A phenylalanine on one of the target's helices was the only aromatic residue in a site that also held aliphatic and charged side chains. The target was a MADF domain-containing protein from Araneus ventricosus, possibly a single domain of it, and the binder was a 114-residue nanobody. All structures and binding effects described here were computed, and experiments would be needed to confirm them.

Target sequence: MACKFDVTVLCELVEARPCLWDKRSASYKNEVVRERSWEEIFTFLDDEYDAKTSSEKKETGEKIMNKWTNIRDAFIRSLKSKSGQAAKKKLHLS

Starting nanobody: QVQLQESGGGLVQAGGSLRLSCAASGSVSSSDIMGWYRQAPGKQREFVAISKNDRTAPAGSVKGRFTISRDNAKNTVYLQMNSLEPEDTAVYYCNVRTRSGDYWGQGTQVTVSA

Here is the predicted structure of the unmutated complex.
Amino acid sequence: MACKFDVTVLCELVEARPCLWDKRSASYKNEVVRERSWEEIFTFLDDEYDAKTSSEKKETGEKIMNKWTNIRDAFIRSLKSKSGQAAKKKLHLS
Amino acid sequence: QVQLQESGGGLVQAGGSLRLSCAASGSVSSSDIMGWYRQAPGKQREFVAISKNDRTAPAGSVKGRFTISRDNAKNTVYLQMNSLEPEDTAVYYCNVRTRSGDYWGQGTQVTVSA
């Protein structure tokens, strides 16, 4: 299996789970809530996730989380370079 | 081309339940995404829940209260809304995402009174 997933869906799922991005959220520091939230995302994005071995699940999860990190970091860099134009945070990547 | 028709909205008292339906006409596969969004007056449209194949993903704010389900034979997606609160008042929109396009229904009003 190659992990192929829709980036737009990834962004919506993360946005809908404040524990994954909102440092002000009470759940932001709660590892159990964060792990459960990521597992839901992995399961939704990868049709074969539940059937994978532990090693394959870890690899899939790392790919998805790394993609999210890259998207978030690129968006943050865009905001800093265009401070007068950069306030397009309504939806990630929309 | 996909056309969507929502139904099931209405007025309900806080604590009550509603079940929304969205029937899709046209070519929709089980691997296409069907989902629900909502927009309250003066607010931006908000993600509520989506489904793809046998999997579902609700927004954290409605997890445990709302359940999305899907009948692929009827090309219909449902949103069961329990323990409704006044803050759930909004127009609820059905959305379908296929390789051919991103389609939206006209919306159905849900109003939750105290």
């Amino acid at each position: 299996m190659a992990c192929k997933f829709d980036v737009t869906v990834l962004c919506e799922l993360v946005e809908a789970r404040p524990c994954l991005w909102d440092k002000r959220s009470a759940s932001y520091k709660n590892e159990v809530v964060r792990e459960r939230s990521w597992e839901e995302i992995f399961t939704f994005l990868d049709d074969e996730y539940d059937a994978k071995t532990s090693s394959e699940k870890k690899e899939t999860g790392e790919k998805i989380m790394n993609k999210w990190t890259n998207i978030r970091d690129a968006f943050i860099r865009s905001l800093k370079s265009k401070s007068g134009q950069a306030a397009k945070k309504k939806l990630h990547l929309s | 081309q996909v056309q969507l028709q929502e139904s099931g909205g209405g007025l309900v008292q806080a604590g009550g339940s509603l079940r929304l339906s969205c029937a899709a006409s046209g070519s929709v596969s089980s691997s296409d995404i069907m989902g629900w969004y909502r927009q309250a007056p003066g607010k931006q449209r908000e993600f509520v829940a989506i489904s793809k194949n046998d999997r579902t993903a609700p927004a954290g704010s409605v997890k445990g209260r709302f359940t999305i389900s899907r009948d692929n034979a009827k090309n219909t997606v449902y949103l069961q809304m329990n323990s409704l609160e006044p803050e759930d008042t909004a127009v609820y929109y059905c959305n379908v995402r296929t390789r051919s396009g991103d389609y939206w229904g006209q919306g159905t009003q849900v109003t939750v009174s105290a």

Numbering runs sequentially along each chain, without an antibody scheme, and all replacements were in the binder. Initially, binder Ile50, Lys52, Arg55 and Ala57, all in CDR2, surrounded that phenylalanine, target Phe44. Framework Tyr37 and CDR3 Arg97 made polar contacts with target Glu12.

The first design combined Arg55 to Met with Asp102 to Ser, and the modelled interface improved. Arg55 had formed a salt bridge with target Asp47 and hydrogen bonds to the backbone of Thr43 and Asp47. Methionine gave these up but still lay against Thr43 and Phe44, which suit a flexible nonpolar chain. Position 102 in CDR3 had no lasting target contact in either form. Neither replacement could be credited alone, and both passed into the current lead.

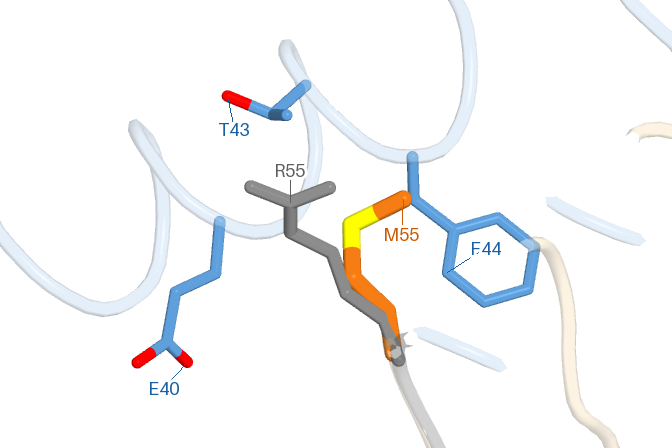
Arg55 to Met near target Glu40, Thr43 and Phe44, with the old binder overlaid on the new pose; in close-ups the old side chain is gray, the new one orange and the target's residues blue. The close-ups each come from a single predicted structure, whose polar contacts are dashed; only those that persist from model to model count as bonds in the text.

Pro58 to Ile, in CDR2, was predicted to strengthen binding. Both residues only grazed target Ala16, so the contacts did not explain the gain, although removing proline may have relaxed the backbone. Ile58 was carried forward.

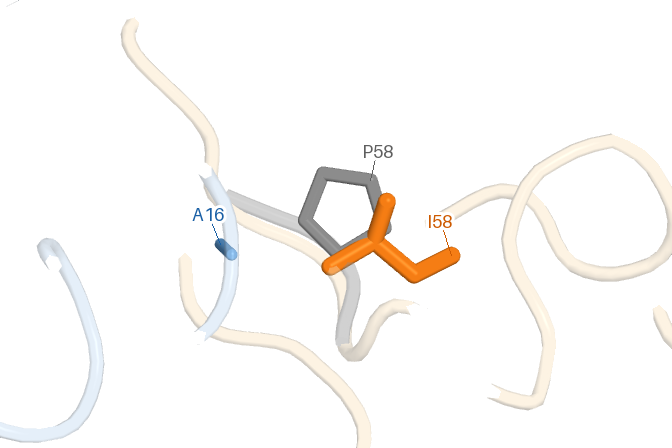
Pro58 to Ile beside target Ala16.

Lys52 to Val, Met55 to Lys and Ile58 to Phe together gave a large predicted loss, with no reliable binding pose. In the current lead, Lys52 rested against target Phe44, hydrogen-bonded to its backbone and formed a salt bridge with Asp47. Valine could supply neither polar bond, while Lys55 brought charge to the contact with Thr43 and Phe44. The individual effects were not separable.

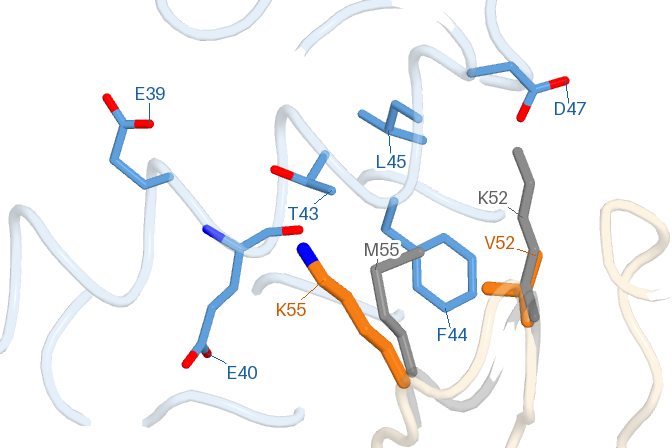
Met55 to Lys and Lys52 to Val, overlaid on the earlier pose, near target Glu40, Thr43, Phe44 and Asp47.

With Ile50 to Met, Ala57 to Met and Arg97 to Tyr, the modelled interface deteriorated sharply, and the binder could not be placed with confidence. Ile50 had contacted target Phe44, and Ala57 had skimmed Leu13, Ala16 and Arg17, so longer chains may have crowded the site. Tyrosine also removed the charge with which Arg97, lying against Val9, had paired with Glu12.

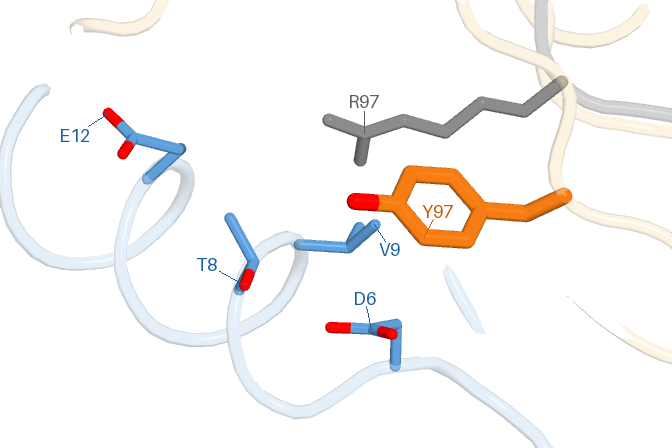
Arg97 to Tyr near target Asp6, Thr8, Val9 and Glu12.

A design carrying Ile33 to Arg, Lys52 to Met and Ala57 to Phe was far inferior by the score and lacked a dependable pose. Ile33 in CDR1 had bridged target Val9 and Phe44, an unpromising setting for a charged group. The design also removed the Lys52 amine and put a ring in place of a methyl group at position 57, so several causes were possible.

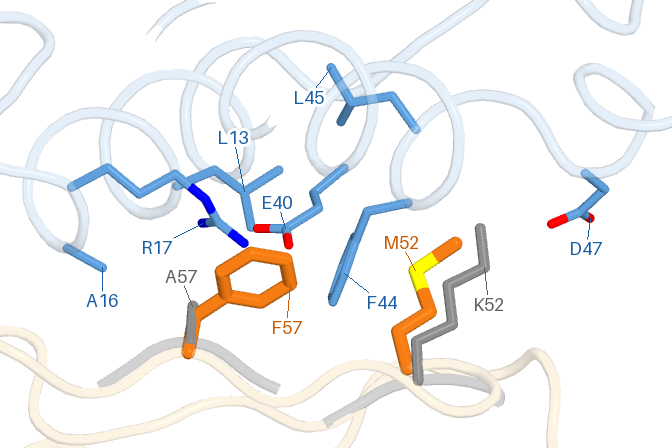
Ala57 to Phe and Lys52 to Met, overlaid on the earlier pose, near target Leu13, Arg17, Phe44 and Asp47.

Pairing Lys52 to Asn with Ala59 to Tyr was predicted to impair binding severely. No credible pose remained. Asparagine can donate hydrogen bonds, but it is short and neutral and could not reproduce the salt bridge to target Asp47. Ala59 in CDR2 had made only slight contact with target Glu15, and the effect of enlarging it was unresolved.

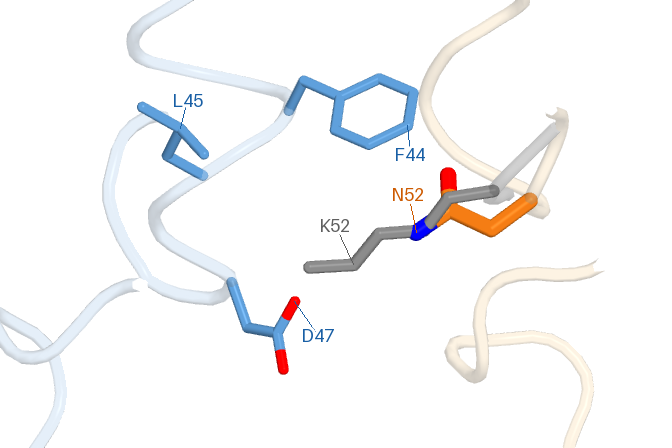
Lys52 to Asn, overlaid on the earlier pose, near target Phe44, Leu45 and Asp47.

Lys52 to Met alone produced a large predicted loss and left the pose uncertain. Methionine resembles the long hydrocarbon portion of lysine but lacks its charged tip. This suggested that nonpolar contact with target Phe44 was insufficient here, and that the amine's bonds to Asp47 and the Phe44 backbone mattered.

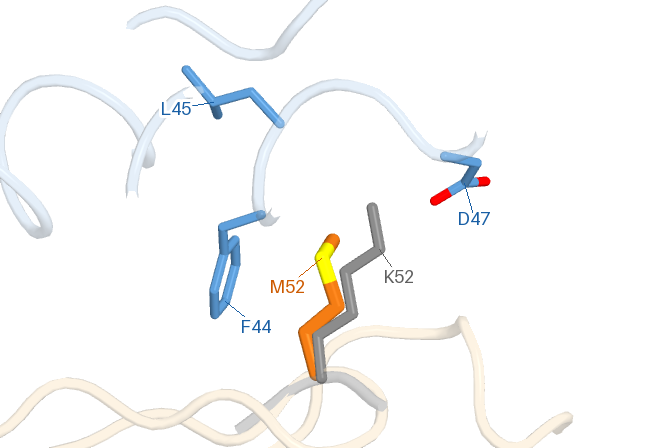
Lys52 to Met, overlaid on the earlier pose, near target Phe44, Leu45 and Asp47.

The combination of Lys52 to Tyr, Ile58 to Trp and Arg97 to Tyr was predicted to weaken binding greatly. The model found no trustworthy arrangement. Both positive charges that had paired with target Asp47 and Glu12 were gone, and a bulky ring now occupied the position next to Ala16. Loss of the Lys52 amine might have been enough by itself.

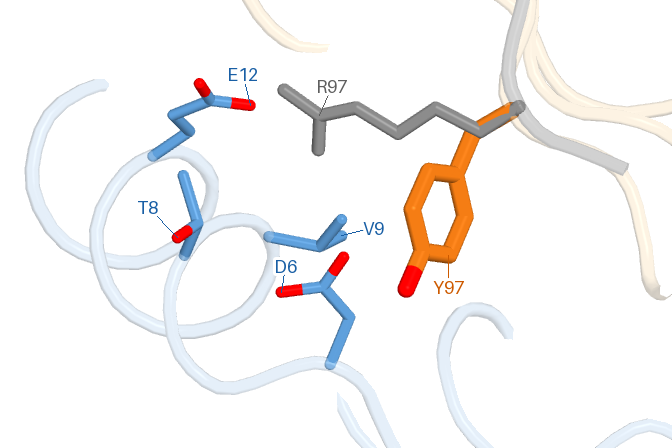
Arg97 to Tyr, overlaid on the earlier pose, near target Asp6, Thr8, Val9 and Glu12.

After the single replacement Ile50 to Phe, the modelled interface deteriorated markedly, with no well-defined pose. Isoleucine had sat against target Phe44. An aromatic partner might seem apt there, but the result suggested that the space could not accept a larger, rigid ring.

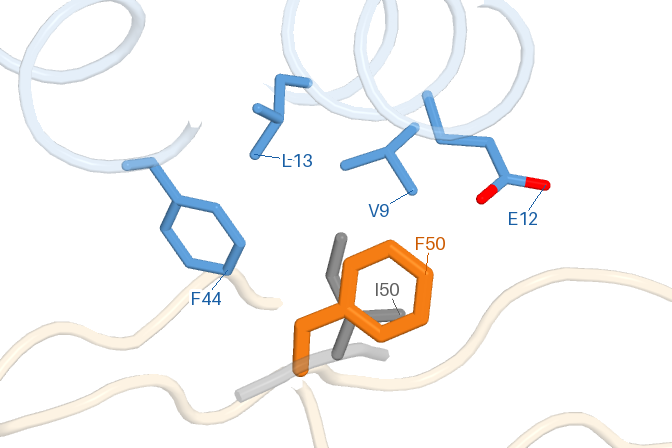
Ile50 to Phe near target Val9, Glu12, Leu13 and Phe44.

Ser51 to Val, Ile58 to Tyr and Arg97 to Lys were together superior by the score. The CDR2 residues at 51 and 58 remained marginal, brushing target Phe44 and Ala16, respectively. Lys97 gave up the salt bridge to Glu12, kept the contact with Val9 and added one with Asp6, whose negative charge suits a lysine. The source of the gain was not isolated, and all three replacements entered the current lead.

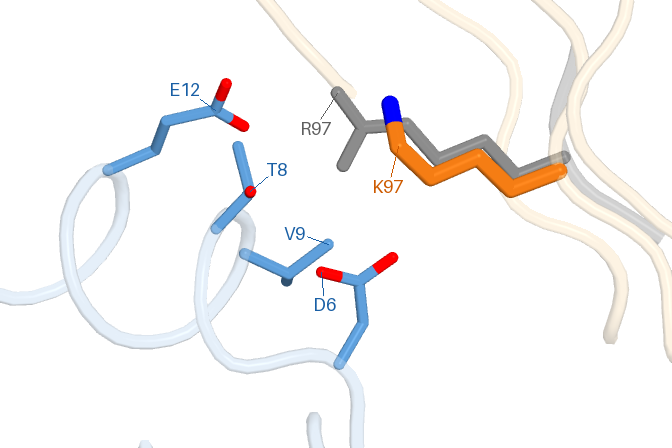
Arg97 to Lys near target Asp6, Thr8, Val9 and Glu12.

Ile50 to Val was predicted to impair binding substantially. Valine still contacted target Phe44, so the contacts alone did not account for the loss. Since both the smaller valine and the larger phenylalanine fared poorly, the position probably required a close match in size and shape.

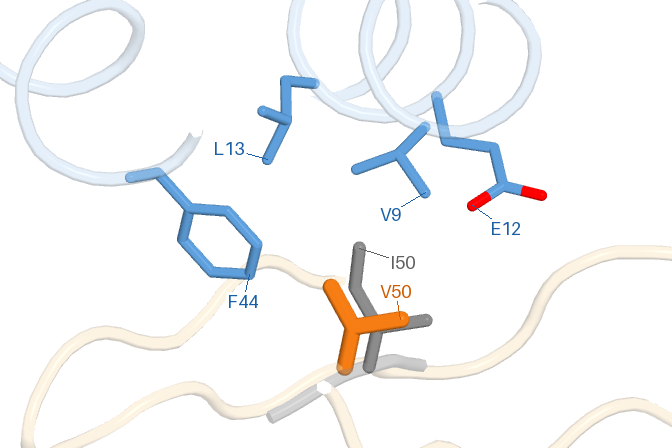
Ile50 to Val near target Val9, Glu12, Leu13 and Phe44.

A large predicted loss followed Ser31 to Ile, Ile33 to Phe and Met55 to Phe, and no pose could be assigned confidently. Ser31 in CDR1 had lain just within reach of target Asp47, a poor partner for isoleucine. Ile33 and Met55 had both contacted Phe44, and two added rings may have overfilled its surroundings.

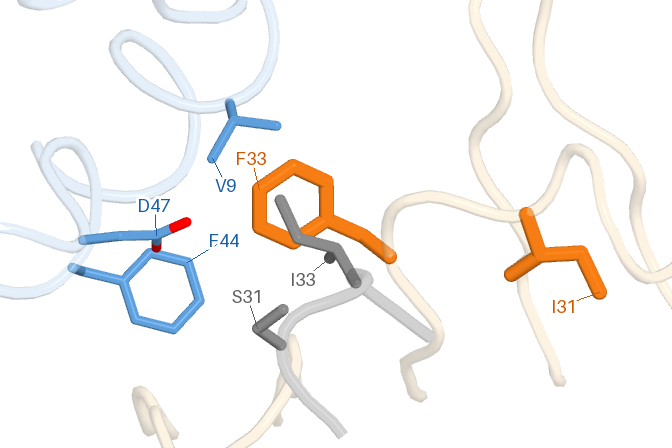
Ile33 to Phe and Ser31 to Ile near target Val9, Phe44 and Asp47.

The design with Ile33 to Leu, Ile50 to Val and Ala57 to Pro was far inferior by the score, without a reliable pose. It reshaped both isoleucines against target Phe44 and constrained the backbone near Leu13, Ala16 and Arg17. Because Val50 had already caused a large predicted loss alone, little could be concluded about the other two replacements.

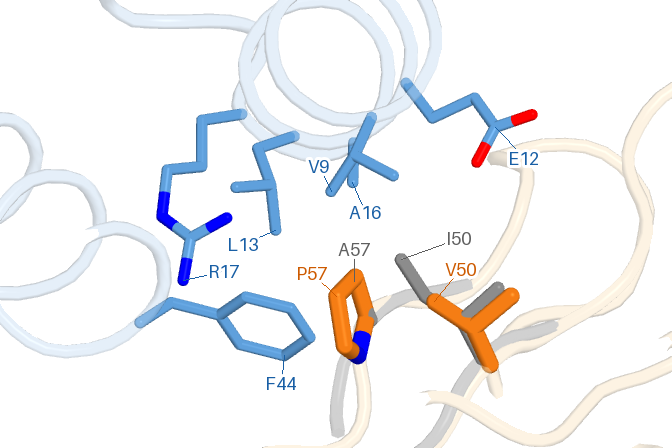
Ala57 to Pro and Ile50 to Val, overlaid on the earlier pose, near target Val9, Leu13, Arg17 and Phe44.

Ile33 to Val left predicted binding essentially unchanged. The shorter side chain kept its contact with target Phe44 but lost that with Val9, while binder Ile50 gained one with Leu13, perhaps in compensation. The current lead retained Ile33.

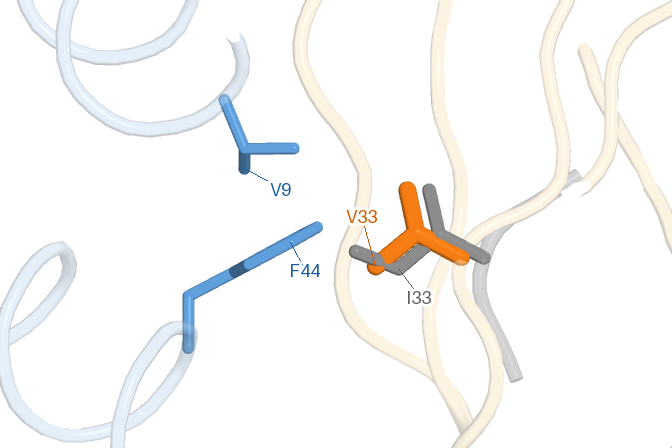
Ile33 to Val between target Val9 and Phe44.

With Ile33 to Phe and Tyr58 to Thr, the modelled interface deteriorated considerably. Phe33 still contacted target Val9 and Phe44, Thr58 grazed Ala16 as tyrosine had, and binder Ile50 additionally reached Val9. These contacts offered no clear explanation. A strained fit of the ring at 33 and the loss of Tyr58 were both possible causes.

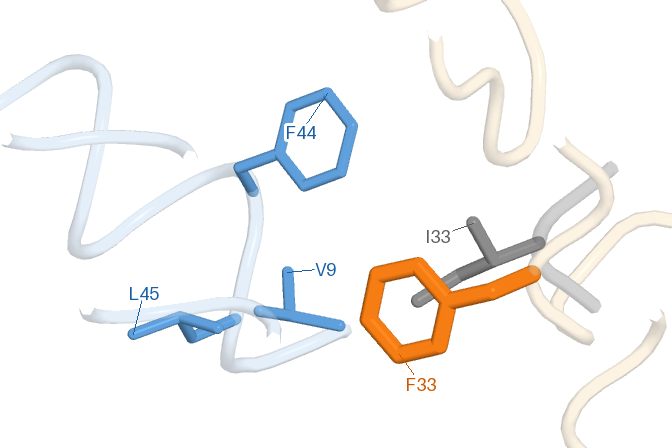
Ile33 to Phe near target Val9, Phe44 and Leu45.

Ser31 to Gly, Ile33 to Ser and Ile50 to Thr were jointly predicted to weaken binding severely, and the binder's placement became uncertain. Position 31 had been peripheral, near target Asp47. The other replacements exchanged the isoleucines covering Val9 and Phe44 for small hydroxyl-bearing residues, probably stripping away much of the hydrophobic contact.

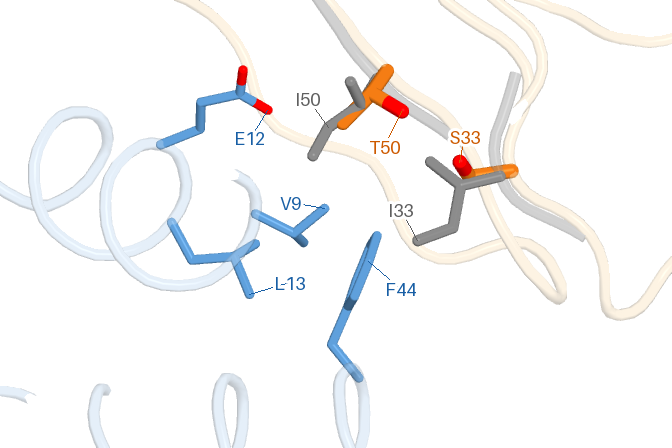
Ile50 to Thr and Ile33 to Ser, overlaid on the earlier pose, near target Val9, Leu13 and Phe44.

Combining Met55 to Phe with Lys97 to Asn gave a large predicted loss and no convincing pose. A rigid ring may have fitted target Thr43 and Phe44 less readily than methionine. Asparagine lacked the length and charge that lysine had brought to Val9 and Asp6. Either replacement could have been responsible.

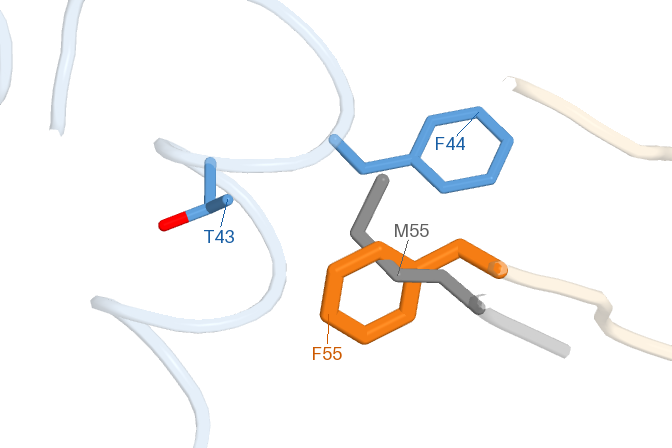
Met55 to Phe beside target Thr43 and Phe44.

Ser31 to Tyr, Met55 to Asn and Ala57 to Asp made a design that was far inferior by the score. New contacts nevertheless appeared: Tyr31 met target Asp47, Asp57 formed a salt bridge with Arg17 and lay against Leu13, and binder Lys52 hydrogen-bonded to the Leu45 backbone. Asn55 kept Phe44 but lost Thr43. The cost of burying polar groups beside Leu13 and Phe44 may have outweighed the added bonds.

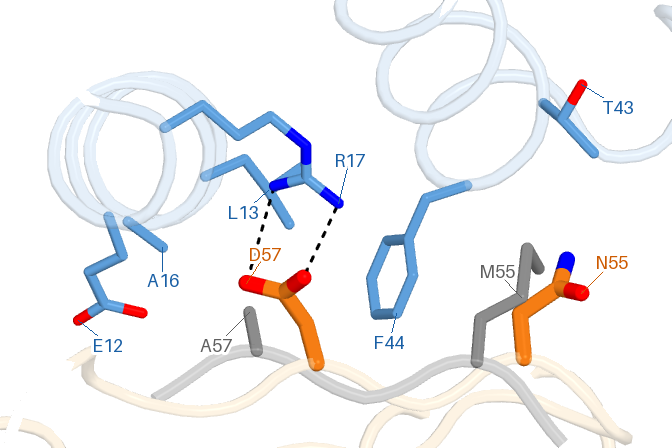
Ala57 to Asp and Met55 to Asn near target Leu13, Arg17, Thr43 and Phe44.

Ile33 to Val with Ala57 to Met was predicted to impair binding greatly. Met57 reached target Leu13, Arg17 and Phe44, but the pose shifted and Val33 retained only faint contact with Val9 and Phe44. As Val33 alone had been neutral, the result pointed to Met57, at least in this pairing. Its longer chain may have pushed the binder out of position.

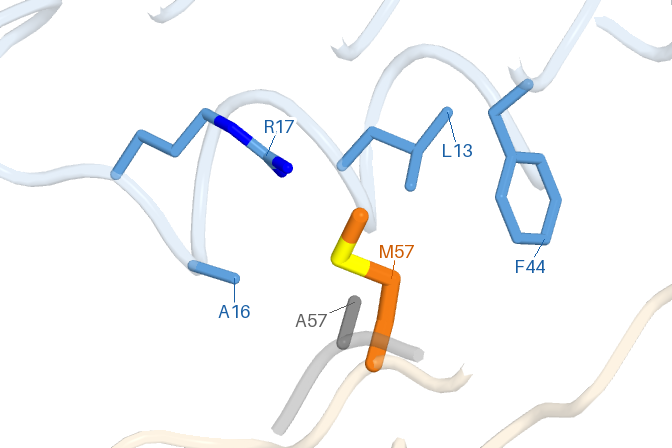
Ala57 to Met near target Leu13, Ala16, Arg17 and Phe44.

The best design overall was the tenth, which carried Ser51 to Val, Arg55 to Met, Pro58 to Tyr, Arg97 to Lys and Asp102 to Ser relative to the start. It was far superior to the starting nanobody by the score, and its interface was predicted with confidence.

Final sequence: QVQLQESGGGLVQAGGSLRLSCAASGSVSSSDIMGWYRQAPGKQREFVAIVKNDMTAYAGSVKGRFTISRDNAKNTVYLQMNSLEPEDTAVYYCNVKTRSGSYWGQGTQVTVSA

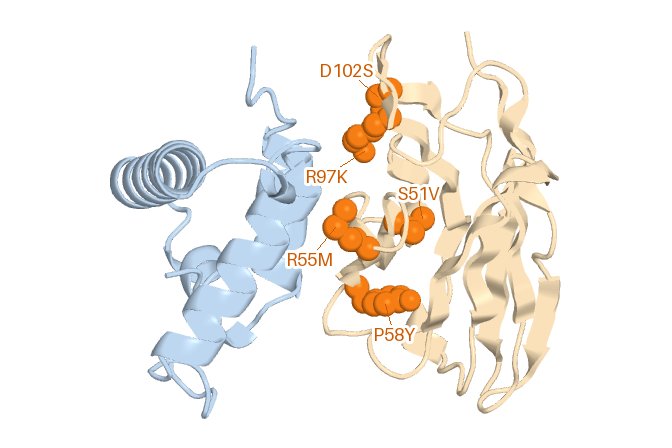
The whole final complex, with the target pale blue, the binder pale orange and side chains that differ from the start shown as orange spheres.

The predictions favored a closely fitted aliphatic surround for target Phe44, with positive charges at its edges. Binder position 50 preferred isoleucine, position 33 accepted isoleucine or valine, and Met55 covered Thr43 and Phe44. Position 52 called for lysine, whose chain lay along Phe44 while its amine engaged that residue's backbone and Asp47. Lys97 met target Asp6 and Val9, and framework Tyr37 and Phe47, never varied, contacted Glu12, with Tyr37 supplying a hydrogen bond.

The clearest changes to avoid were removing the Lys52 charge and either shrinking or enlarging Ile50. Aromatic rings at 33 or 55 and anything larger than alanine at 57 also accompanied predicted losses, though only in combined designs. Peripheral position 58 allowed more variety, with isoleucine and tyrosine both appearing in improved designs. Overall, the predictions favored preserving the fit around Phe44 over adding bulk or salt bridges.